# A nanobody against a Gordonia endonuclease domain-containing protein

The nanobody covered a surface built from two helices and the loops around them on its target, an endonuclease domain-containing protein from Gordonia, of which the sequence here may be a single domain. The helices offered a largely nonpolar patch with acidic residues along one edge, while the target's N-terminal stretch ran beside the nanobody framework. All structures and binding outcomes described here were computed, not measured.

Target sequence: MRRRSFPSEDLTEVRGIPTTALPLTILAAAGELDDGLAIMDRALQTRKVSLHELRAALDRNSGAIGMLHARRLLAAAEDLSESELERKFVRFLRRHRITGWQQQVYVGHRRIDFVWPAERIAVSLHGWAFHHVHDRWEGDQETTNMLVGLGWLPLIFTWKRLEFEPDGVRSELCAAIELRQ

Starting nanobody: QVQLVESGGGVVQPGRSLRLSCAASGSISRIVVMGWYRQAPGKQRELVASIFIRSGGTNYADSVKGRFTISRDNSKNTMYLQMNSLKPEDTAVYYCYAKRVLSVDDPDVGFEDYWGQGTQVTVSS

In silico complex, binder last:
């Protein structure tokens, strides 16, 4: 076990007394409480912290015992690189023997993560269920409207659903494919 | 509400040891961090050590590293500070501290800070 000091960035003053700052407090809550994911999502949604601030606090405290669960939850909250999330979805498609798809295909003027050209299904992947969907709201609405106007069925799946609700994702995707055959 | 009650302070000679205790009671299920602060006369209250409740991760002020050890006993809801190799500059009132996180059902994501009454530690020859 390593003995550690808090970096000055992880302290704030409450009535002149340095206490743990909000980013580190959110990470601690995420690791310590059963509803830690919901606490982190709410803090991000209300803009009390940013993903950058949470990542920076985690990195400053990377050797601290007790940050493992917070690290996993933060990774789930971060937008995975496009390639990592796409690789996860490819593994999912192959595991369930779902075929007929292509990656990174333009439909109209927008590049779509996964398409089923025969069925005219367009799947967009998002790295975090709540925060990243919110931050990209306007762009996603424009893409969805364009796809519908071109006769495509748009679907959005999140990393969170792929990780924790894979059977639901499979059922929705397979139902869409069957309906359009 | 959280109540924090410190004990174990006293007068000791330099180089000796003391163990402080802090018993927590009340609405303690959502406490995520506990710790010890100290305030010497004429100085601001400063963090000495902290511990994450579930995971047990610890942090220490540079001035006490290697001499002080924070720990806790979940079955008794009690936190401890073992203070070894005490120095005159460790003389202070020591306060127990807890940070409780509010539920997401509350309108704001927030937390509450709780303080004990303090216990005096005096290190003198």
């Amino acid at each position: 076990m390593r003995r550690r000091s808090f970096p000055s960035e992880d302290l704030t003053e409450v009535r002149g007394i340095p206490t743990t700052a909000l980013p580190l407090t959110i990470l601690a809550a995420a690791g310590e409480l059963d509803d830690g994911l919901a606490i982190m999502d709410r803090a991000l949604q209300t803009r009390k912290v940013s993903l950058h601030e949470l990542r920076a606090a985690l990195d400053r405290n990377s050797g601290a015992i007790g940050m493992l669960h917070a690290r996993r939850l933060l990774a789930a909250a971060e937008d995975l690189s496009e390639s990592e999330l796409e690789r996860k979805f490819v593994r999912f498609l192959r595991r369930h023997r779902i075929t007929g798809w292509q990656q990174q295909v333009y439909v109209g003027h927008r590049r779509i993560d996964f398409v089923w050209p025969a069925e005219r299904i367009a799947v967009s992947l998002h790295g975090w269920a709540f925060h990243h969907v919110h931050d990209r709201w306007e762009g996603d609405q424009e893409t969805t409207n364009m796809l519908v106007g071109l006769g495509w069925l748009p679907l959005i799946f999140t990393w969170k659903r792929l990780e924790f609700e894979p059977d639901g994702v499979r059922s929705e995707l397979c139902a869409a494919i069957e309906l359009r055959q | 509400q959280v109540q924090l009650v410190e004990s174990g302070g006293g007068v000791v000679q330099p180089g000796r040891s003391l163990r402080l205790s802090c018993a927590a009671s009340g609405s303690i299920s959502r406490i995520v961090v506990m710790g010890w602060y100290r305030q010497a006369p004429g100085k601001q209250r400063e963090l000495v050590a902290s511990i994450f409740i579930r995971s047990g991760g610890t942090n220490y002020a540079d001035s006490v590293k290697g001499r002080f050890t924070i720990s806790r006993d979940n079955s008794k809801n009690t936190m401890y500070l073992q203070m070894n190799s005490l120095k005159p500059e460790d003389t202070a009132v020591y306060y127990c501290y807890a940070k409780r996180v509010l539920s997401v059902d509350d309108p704001d994501v927030g937390f509450e800070d709780y303080w004990g009454q303090g216990t005096q530690v005096t290190v003198s020859s």

Numbering is sequential along each chain and follows no antibody scheme. Target residues are always labelled as such, and all others belong to the nanobody, whose three variable loops are CDR1, CDR2 and CDR3. Each mutant was made from the running best, initially the starting nanobody, and compared with it.

## Around CDR1 and the acidic edge

The mutant S29→R + D113→S was predicted to diminish binding and was dropped. S29 in CDR1 had only grazed target L33, and D113 in CDR3 had been just as marginal against target V14. The mutant could not be placed reliably on the target, and such faint original contacts did not explain the loss.

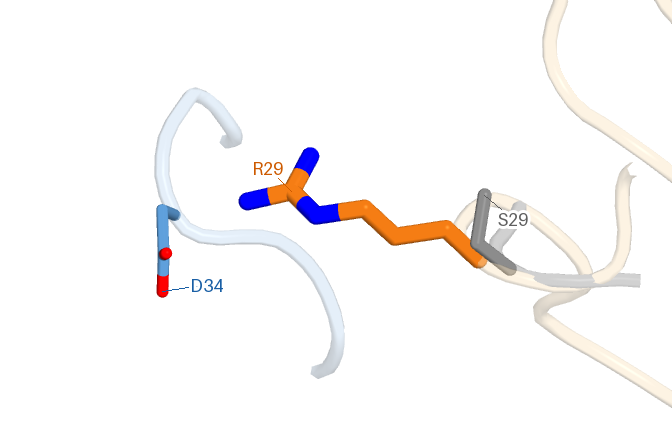
S29→R is shown near target D34, with the old side chain in gray, the new one in orange and the target in blue. The close-ups each come from a single predicted structure, whose polar contacts are dashed; only those that persist from model to model count as bonds in the text.

With R30→N + G57→S, predicted binding was far weaker, so the starting design remained the running best. R30 in CDR1 had formed a salt bridge with target D35, whereas G57 in CDR2 had scarcely reached target I65. No dependable bound structure emerged. Asparagine is short and neutral, which made loss of the salt bridge a plausible cause, although replacing a flexible glycine could also have disturbed CDR2.

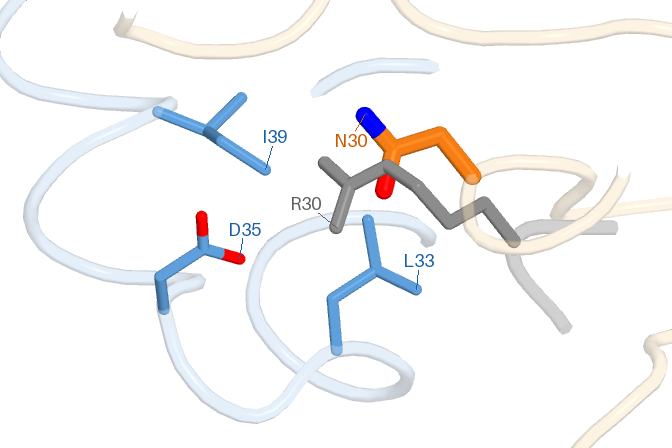
R30→N is shown with target L33, D35 and I39.

V32→I was computed to be favorable and became the running best. Both side chains at this CDR1 position rested against target A29, E32 and L33, so isoleucine's extra carbon probably filled the same site more completely. Neighboring contacts shifted too: F52 traded target M67 for target E32, and F111 reached target I26, while Y97 and V101 lost contact with target T19 and A29, respectively.

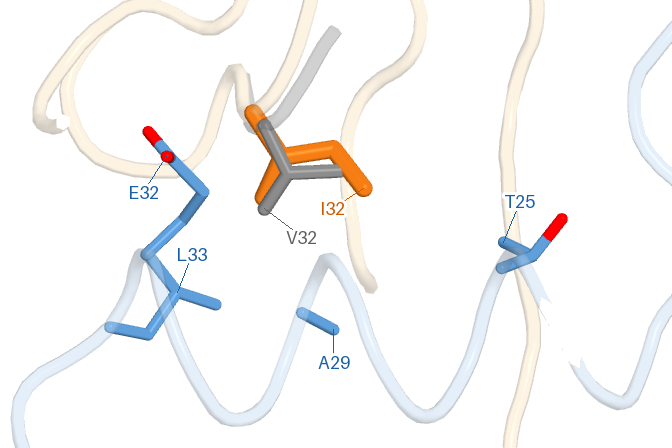
V32→I is shown among target T25, A29, E32 and L33.

## The loops over the target helices

R100→S + V104→P, both in CDR3, left predicted binding about the same and was not kept. Neither arginine nor serine at position 100 engaged the target consistently. Proline preserved valine's packing against target A38 and I39 and extended it to target D35, and the V109 backbone gained a hydrogen bond to target K48. Added contacts therefore did not guarantee a better prediction.

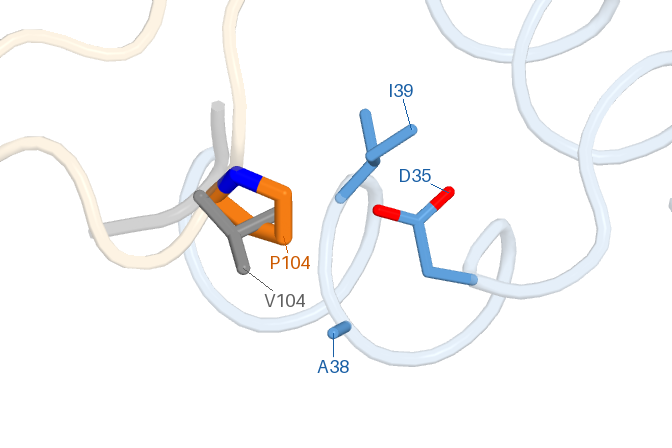
V104→P is shown beside target D35, A38 and I39.

The mutant I32→R + K99→E was much less likely to bind, by the model, and was discarded. I32 had sat against target A29, E32 and L33, and K99 in CDR3 against target T25, but the new complex was too uncertain to interpret. Arginine may have forced a charge into a partly nonpolar site, or glutamate may have been a poor replacement for lysine's long, positively charged side chain. The two effects could not be separated.

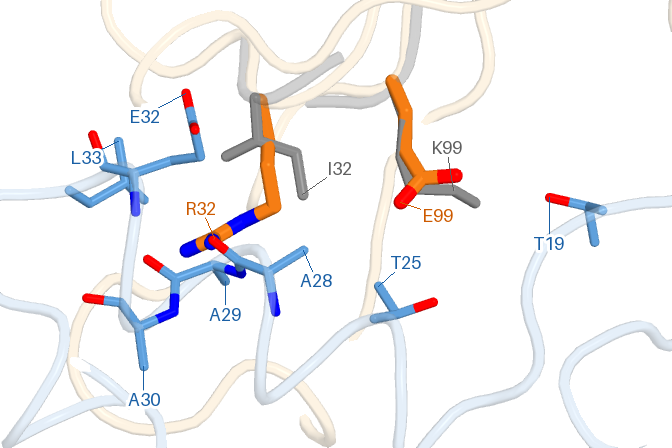
I32→R + K99→E is laid onto the earlier design's pose, with target residues including T25, A29, E32 and L33.

V104→L + P107→Y was predicted to boost binding, and both CDR3 substitutions were carried forward. Leucine kept the contacts with target A38 and I39 and also reached target R42, through packing and a backbone hydrogen bond. Tyrosine only brushed target R42, to which the proline backbone had been hydrogen bonded, while V109 gained contact with target I39. Leucine's longer reach along the helix offered a reasonable explanation, but removing proline could also have let the loop settle differently.

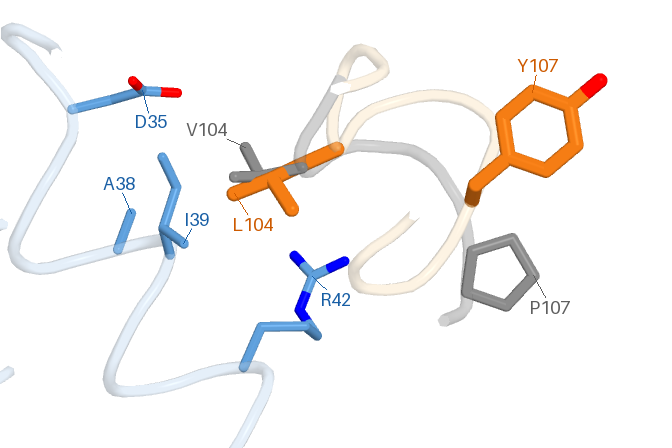
V104→L + P107→Y is shown with target D35, A38, I39 and R42.

## CDR2 and the middle of the interface

Predicted binding was stronger with F52→W, which became the running best. Like phenylalanine, tryptophan at this CDR2 position lay against target F6 and A28. Its larger ring system presumably covered more of that nonpolar surface, and the benefit came even though V109 lost its contact with target I39 in this model.

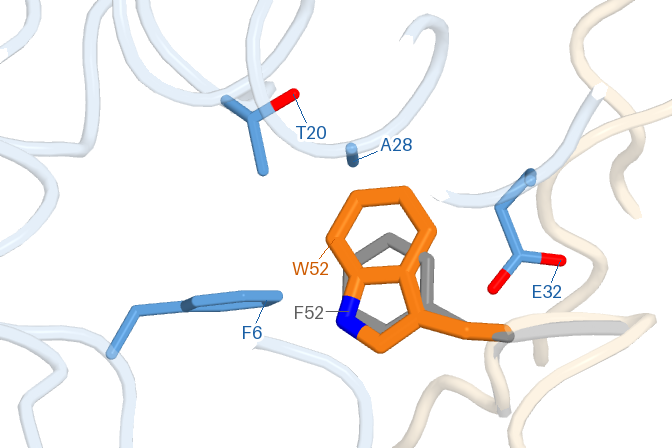
F52→W is shown among target F6, T20, A28 and E32.

S55→G, also in CDR2, was computed to be neutral, and serine stayed. Glycine retained the backbone hydrogen bond to target E32 but gave up serine's side-chain bond to that residue and its contact with target I65. A bond from the D106 backbone to target R42 also disappeared. The serine hydroxyl apparently added little, as is common for hydrogen bonds that compete with water.

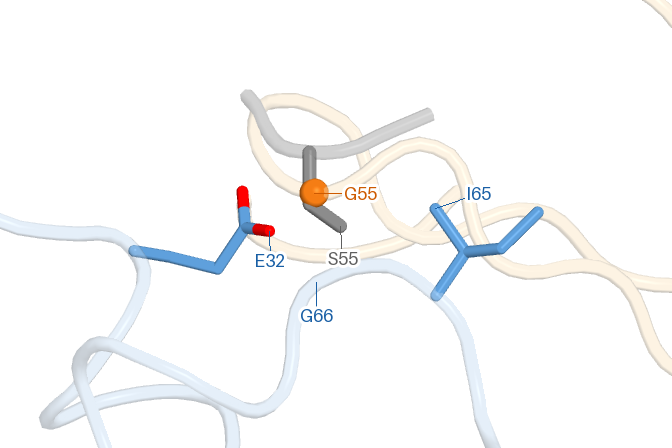
S55→G is shown near target E32, I65 and G66.

V33→Q + V101→G made the nanobody more likely to bind, by the model, and the pair was kept. V33 in CDR1 had made no lasting target contact, whereas glutamine lightly touched target F6 and T20. In CDR3, valine's packing against target L33 dwindled to a faint contact with glycine. Elsewhere, R30 settled against target L33 and Y97 regained target T19, but Y37 lost its packing with target P18, and hydrogen bonds from N59 to target R4 and from the D106 backbone to target R42 were lost. This mixed exchange gave no clear reason for the gain, and neither substitution could be credited alone.

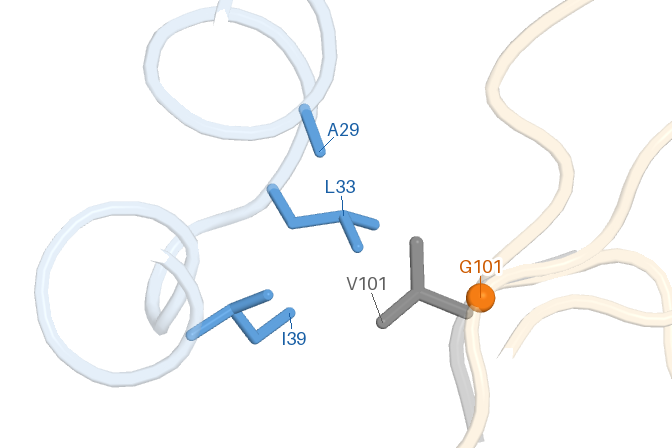
V101→G is shown with target A29, L33 and I39.

R54→Y made little difference to predicted binding and was not adopted. Tyrosine at this CDR2 position kept both the packing and the backbone hydrogen bond with target E32, but lost the salt bridge to target D34. That charge pair seemed dispensable, at least when another large side chain took arginine's place.

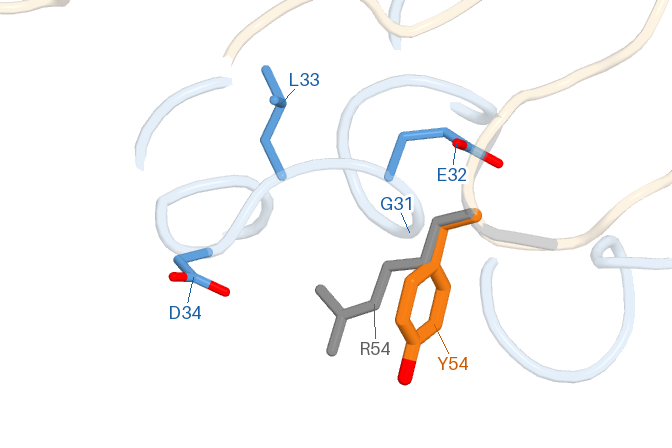
R54→Y is shown beside target G31, E32, L33 and D34.

The mutant I32→W + F111→S was predicted to bind about as well as the running best, which it did not replace. Tryptophan kept isoleucine's partners and added target T25 and A28, while serine in CDR3 abandoned phenylalanine's contacts with target L22, T25, I26 and A29. W52 shifted from target F6 and T20 to target E32 and A64, Y37 regained packing with target P18, and K65 lost packing with target S5. A gain at position 32 may have offset a loss at position 111, though neither substitution was tested alone.

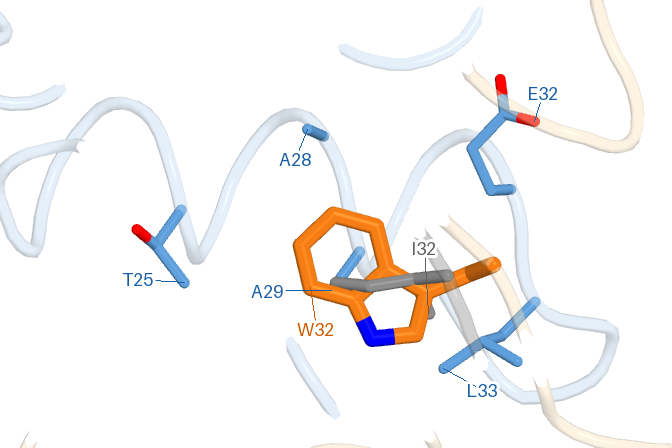
I32→W is shown among target T25, A28, A29, E32 and L33.

Predicted binding was essentially unchanged by I53→L in CDR2, so isoleucine remained. Both residues bonded to target E32 through the backbone, an interaction that a swap between similar side chains would be expected to preserve. W52 picked up a contact with target E32 without evident benefit.

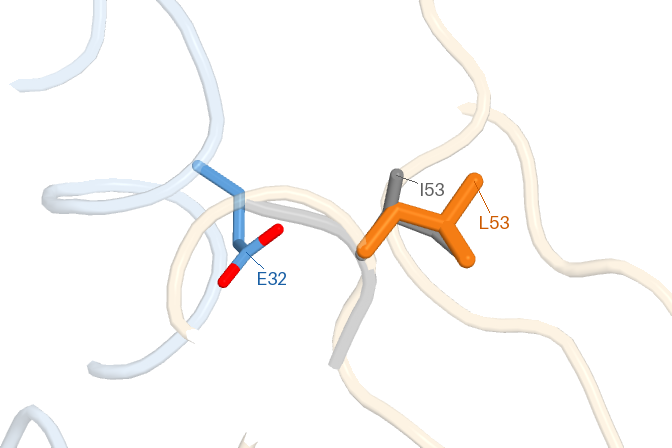
I53→L is shown next to target E32.

## The CDR3 and CDR1 contacts

V109→L in CDR3 was computed to be neither favorable nor unfavorable and was set aside. Leucine kept the contacts with target R42, A43 and K48 while exchanging target I39 for target I26, and Y97 lost target T19. Trading one nonpolar partner for another suggested that this site accommodated either size of side chain.

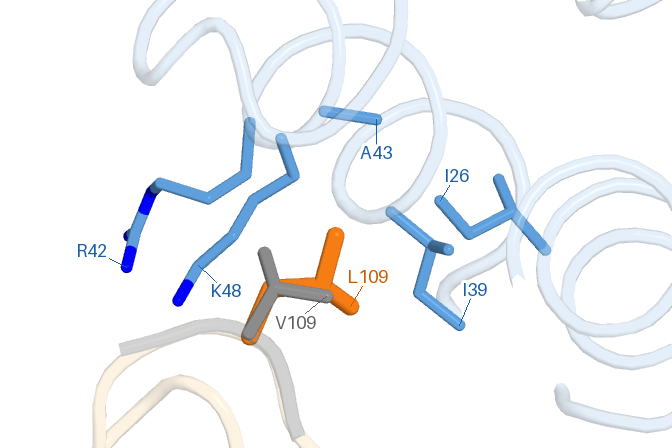
V109→L is shown with target I26, I39, R42, A43 and K48.

K99→Y + Y107→I, both in CDR3, was predicted to diminish binding sharply and was dropped. In the running best, K99 lay against target T25 and the Y107 backbone formed a hydrogen bond with target R42. The mutant yielded no trustworthy bound arrangement. A rigid ring may not have fitted where flexible lysine did, and the earlier loss involving glutamate also pointed to position 99, but each mutant carried a second substitution.

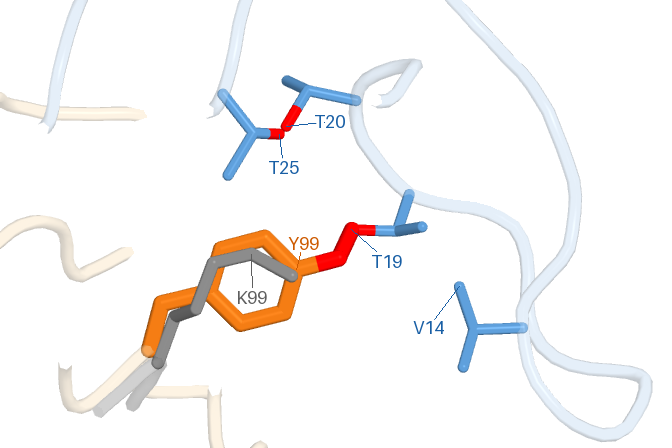
K99→Y is shown near target V14, T19, T20 and T25.

R30→N + I32→H in CDR1 was computed to be highly unfavorable, leaving the running best in place. R30 had leaned on target L33 and paired with target D35, and I32 had nestled against target A29, E32 and L33. Where the mutant would sit was unresolved. Asparagine again removed the charge needed for the salt bridge, and polar histidine may have suited position 32 less well than valine, isoleucine or tryptophan. Either or both could have been responsible.

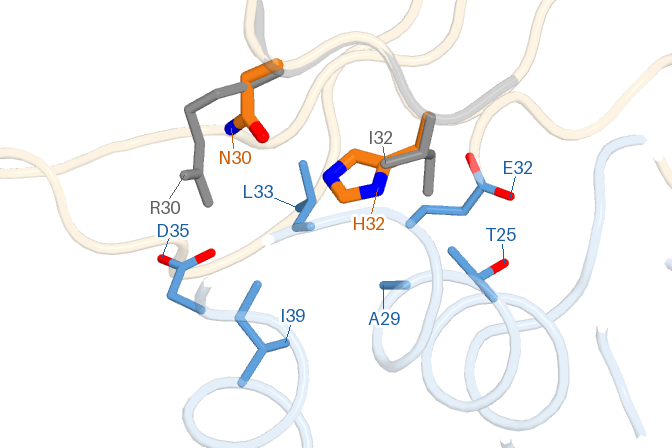
R30→N + I32→H is laid onto the earlier design's pose, with target T25, A29, E32, L33, D35 and I39.

## The whole interface

The best design overall carried V32→I + V33→Q + F52→W + V101→G + V104→L + P107→Y. Its predicted binding was far stronger than that of the starting nanobody, and its interface was modelled with confidence.

Final nanobody: QVQLVESGGGVVQPGRSLRLSCAASGSISRIIQMGWYRQAPGKQRELVASIWIRSGGTNYADSVKGRFTISRDNSKNTMYLQMNSLKPEDTAVYYCYAKRGLSLDDYDVGFEDYWGQGTQVTVSS

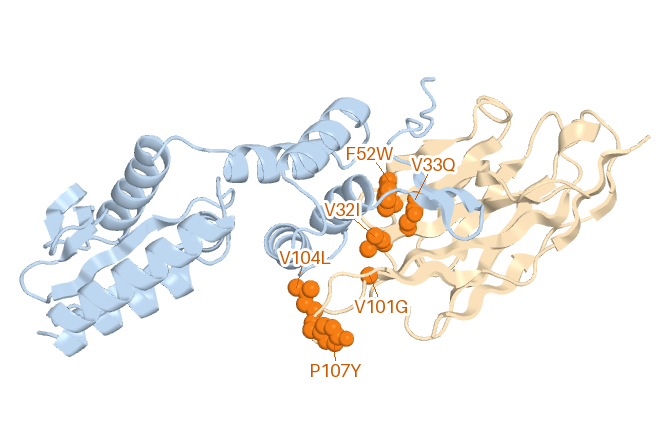
The final complex is shown with the target in pale blue, the nanobody in pale orange and the side chains that differ from the start as orange spheres.

The predictions favored somewhat larger nonpolar side chains at existing contacts. The clearest cases were isoleucine at position 32, against target A29, E32 and L33, and tryptophan at position 52, against target F6, T20 and A28. L104, V109 and F111 extended the nonpolar cover over the helices, although L104 was supported only together with Y107, as Q33 was with G101. The backbone of positions 53 to 55 held target E32 and tolerated each side-chain change tried there. Framework contacts went untested, including those of Y37, R45 and W115 with target I17, and of Y60 and K65 with target R3 to S5.

The predictions also favored keeping arginine at position 30, opposite target D35, and lysine at position 99, against target T25. Every large loss involved replacing one of them, though always alongside another substitution. On that evidence, the modelled preference was for a binder that retained those two long, basic side chains, filled the nonpolar sites snugly, and avoided charged or polar residues such as arginine and histidine at position 32.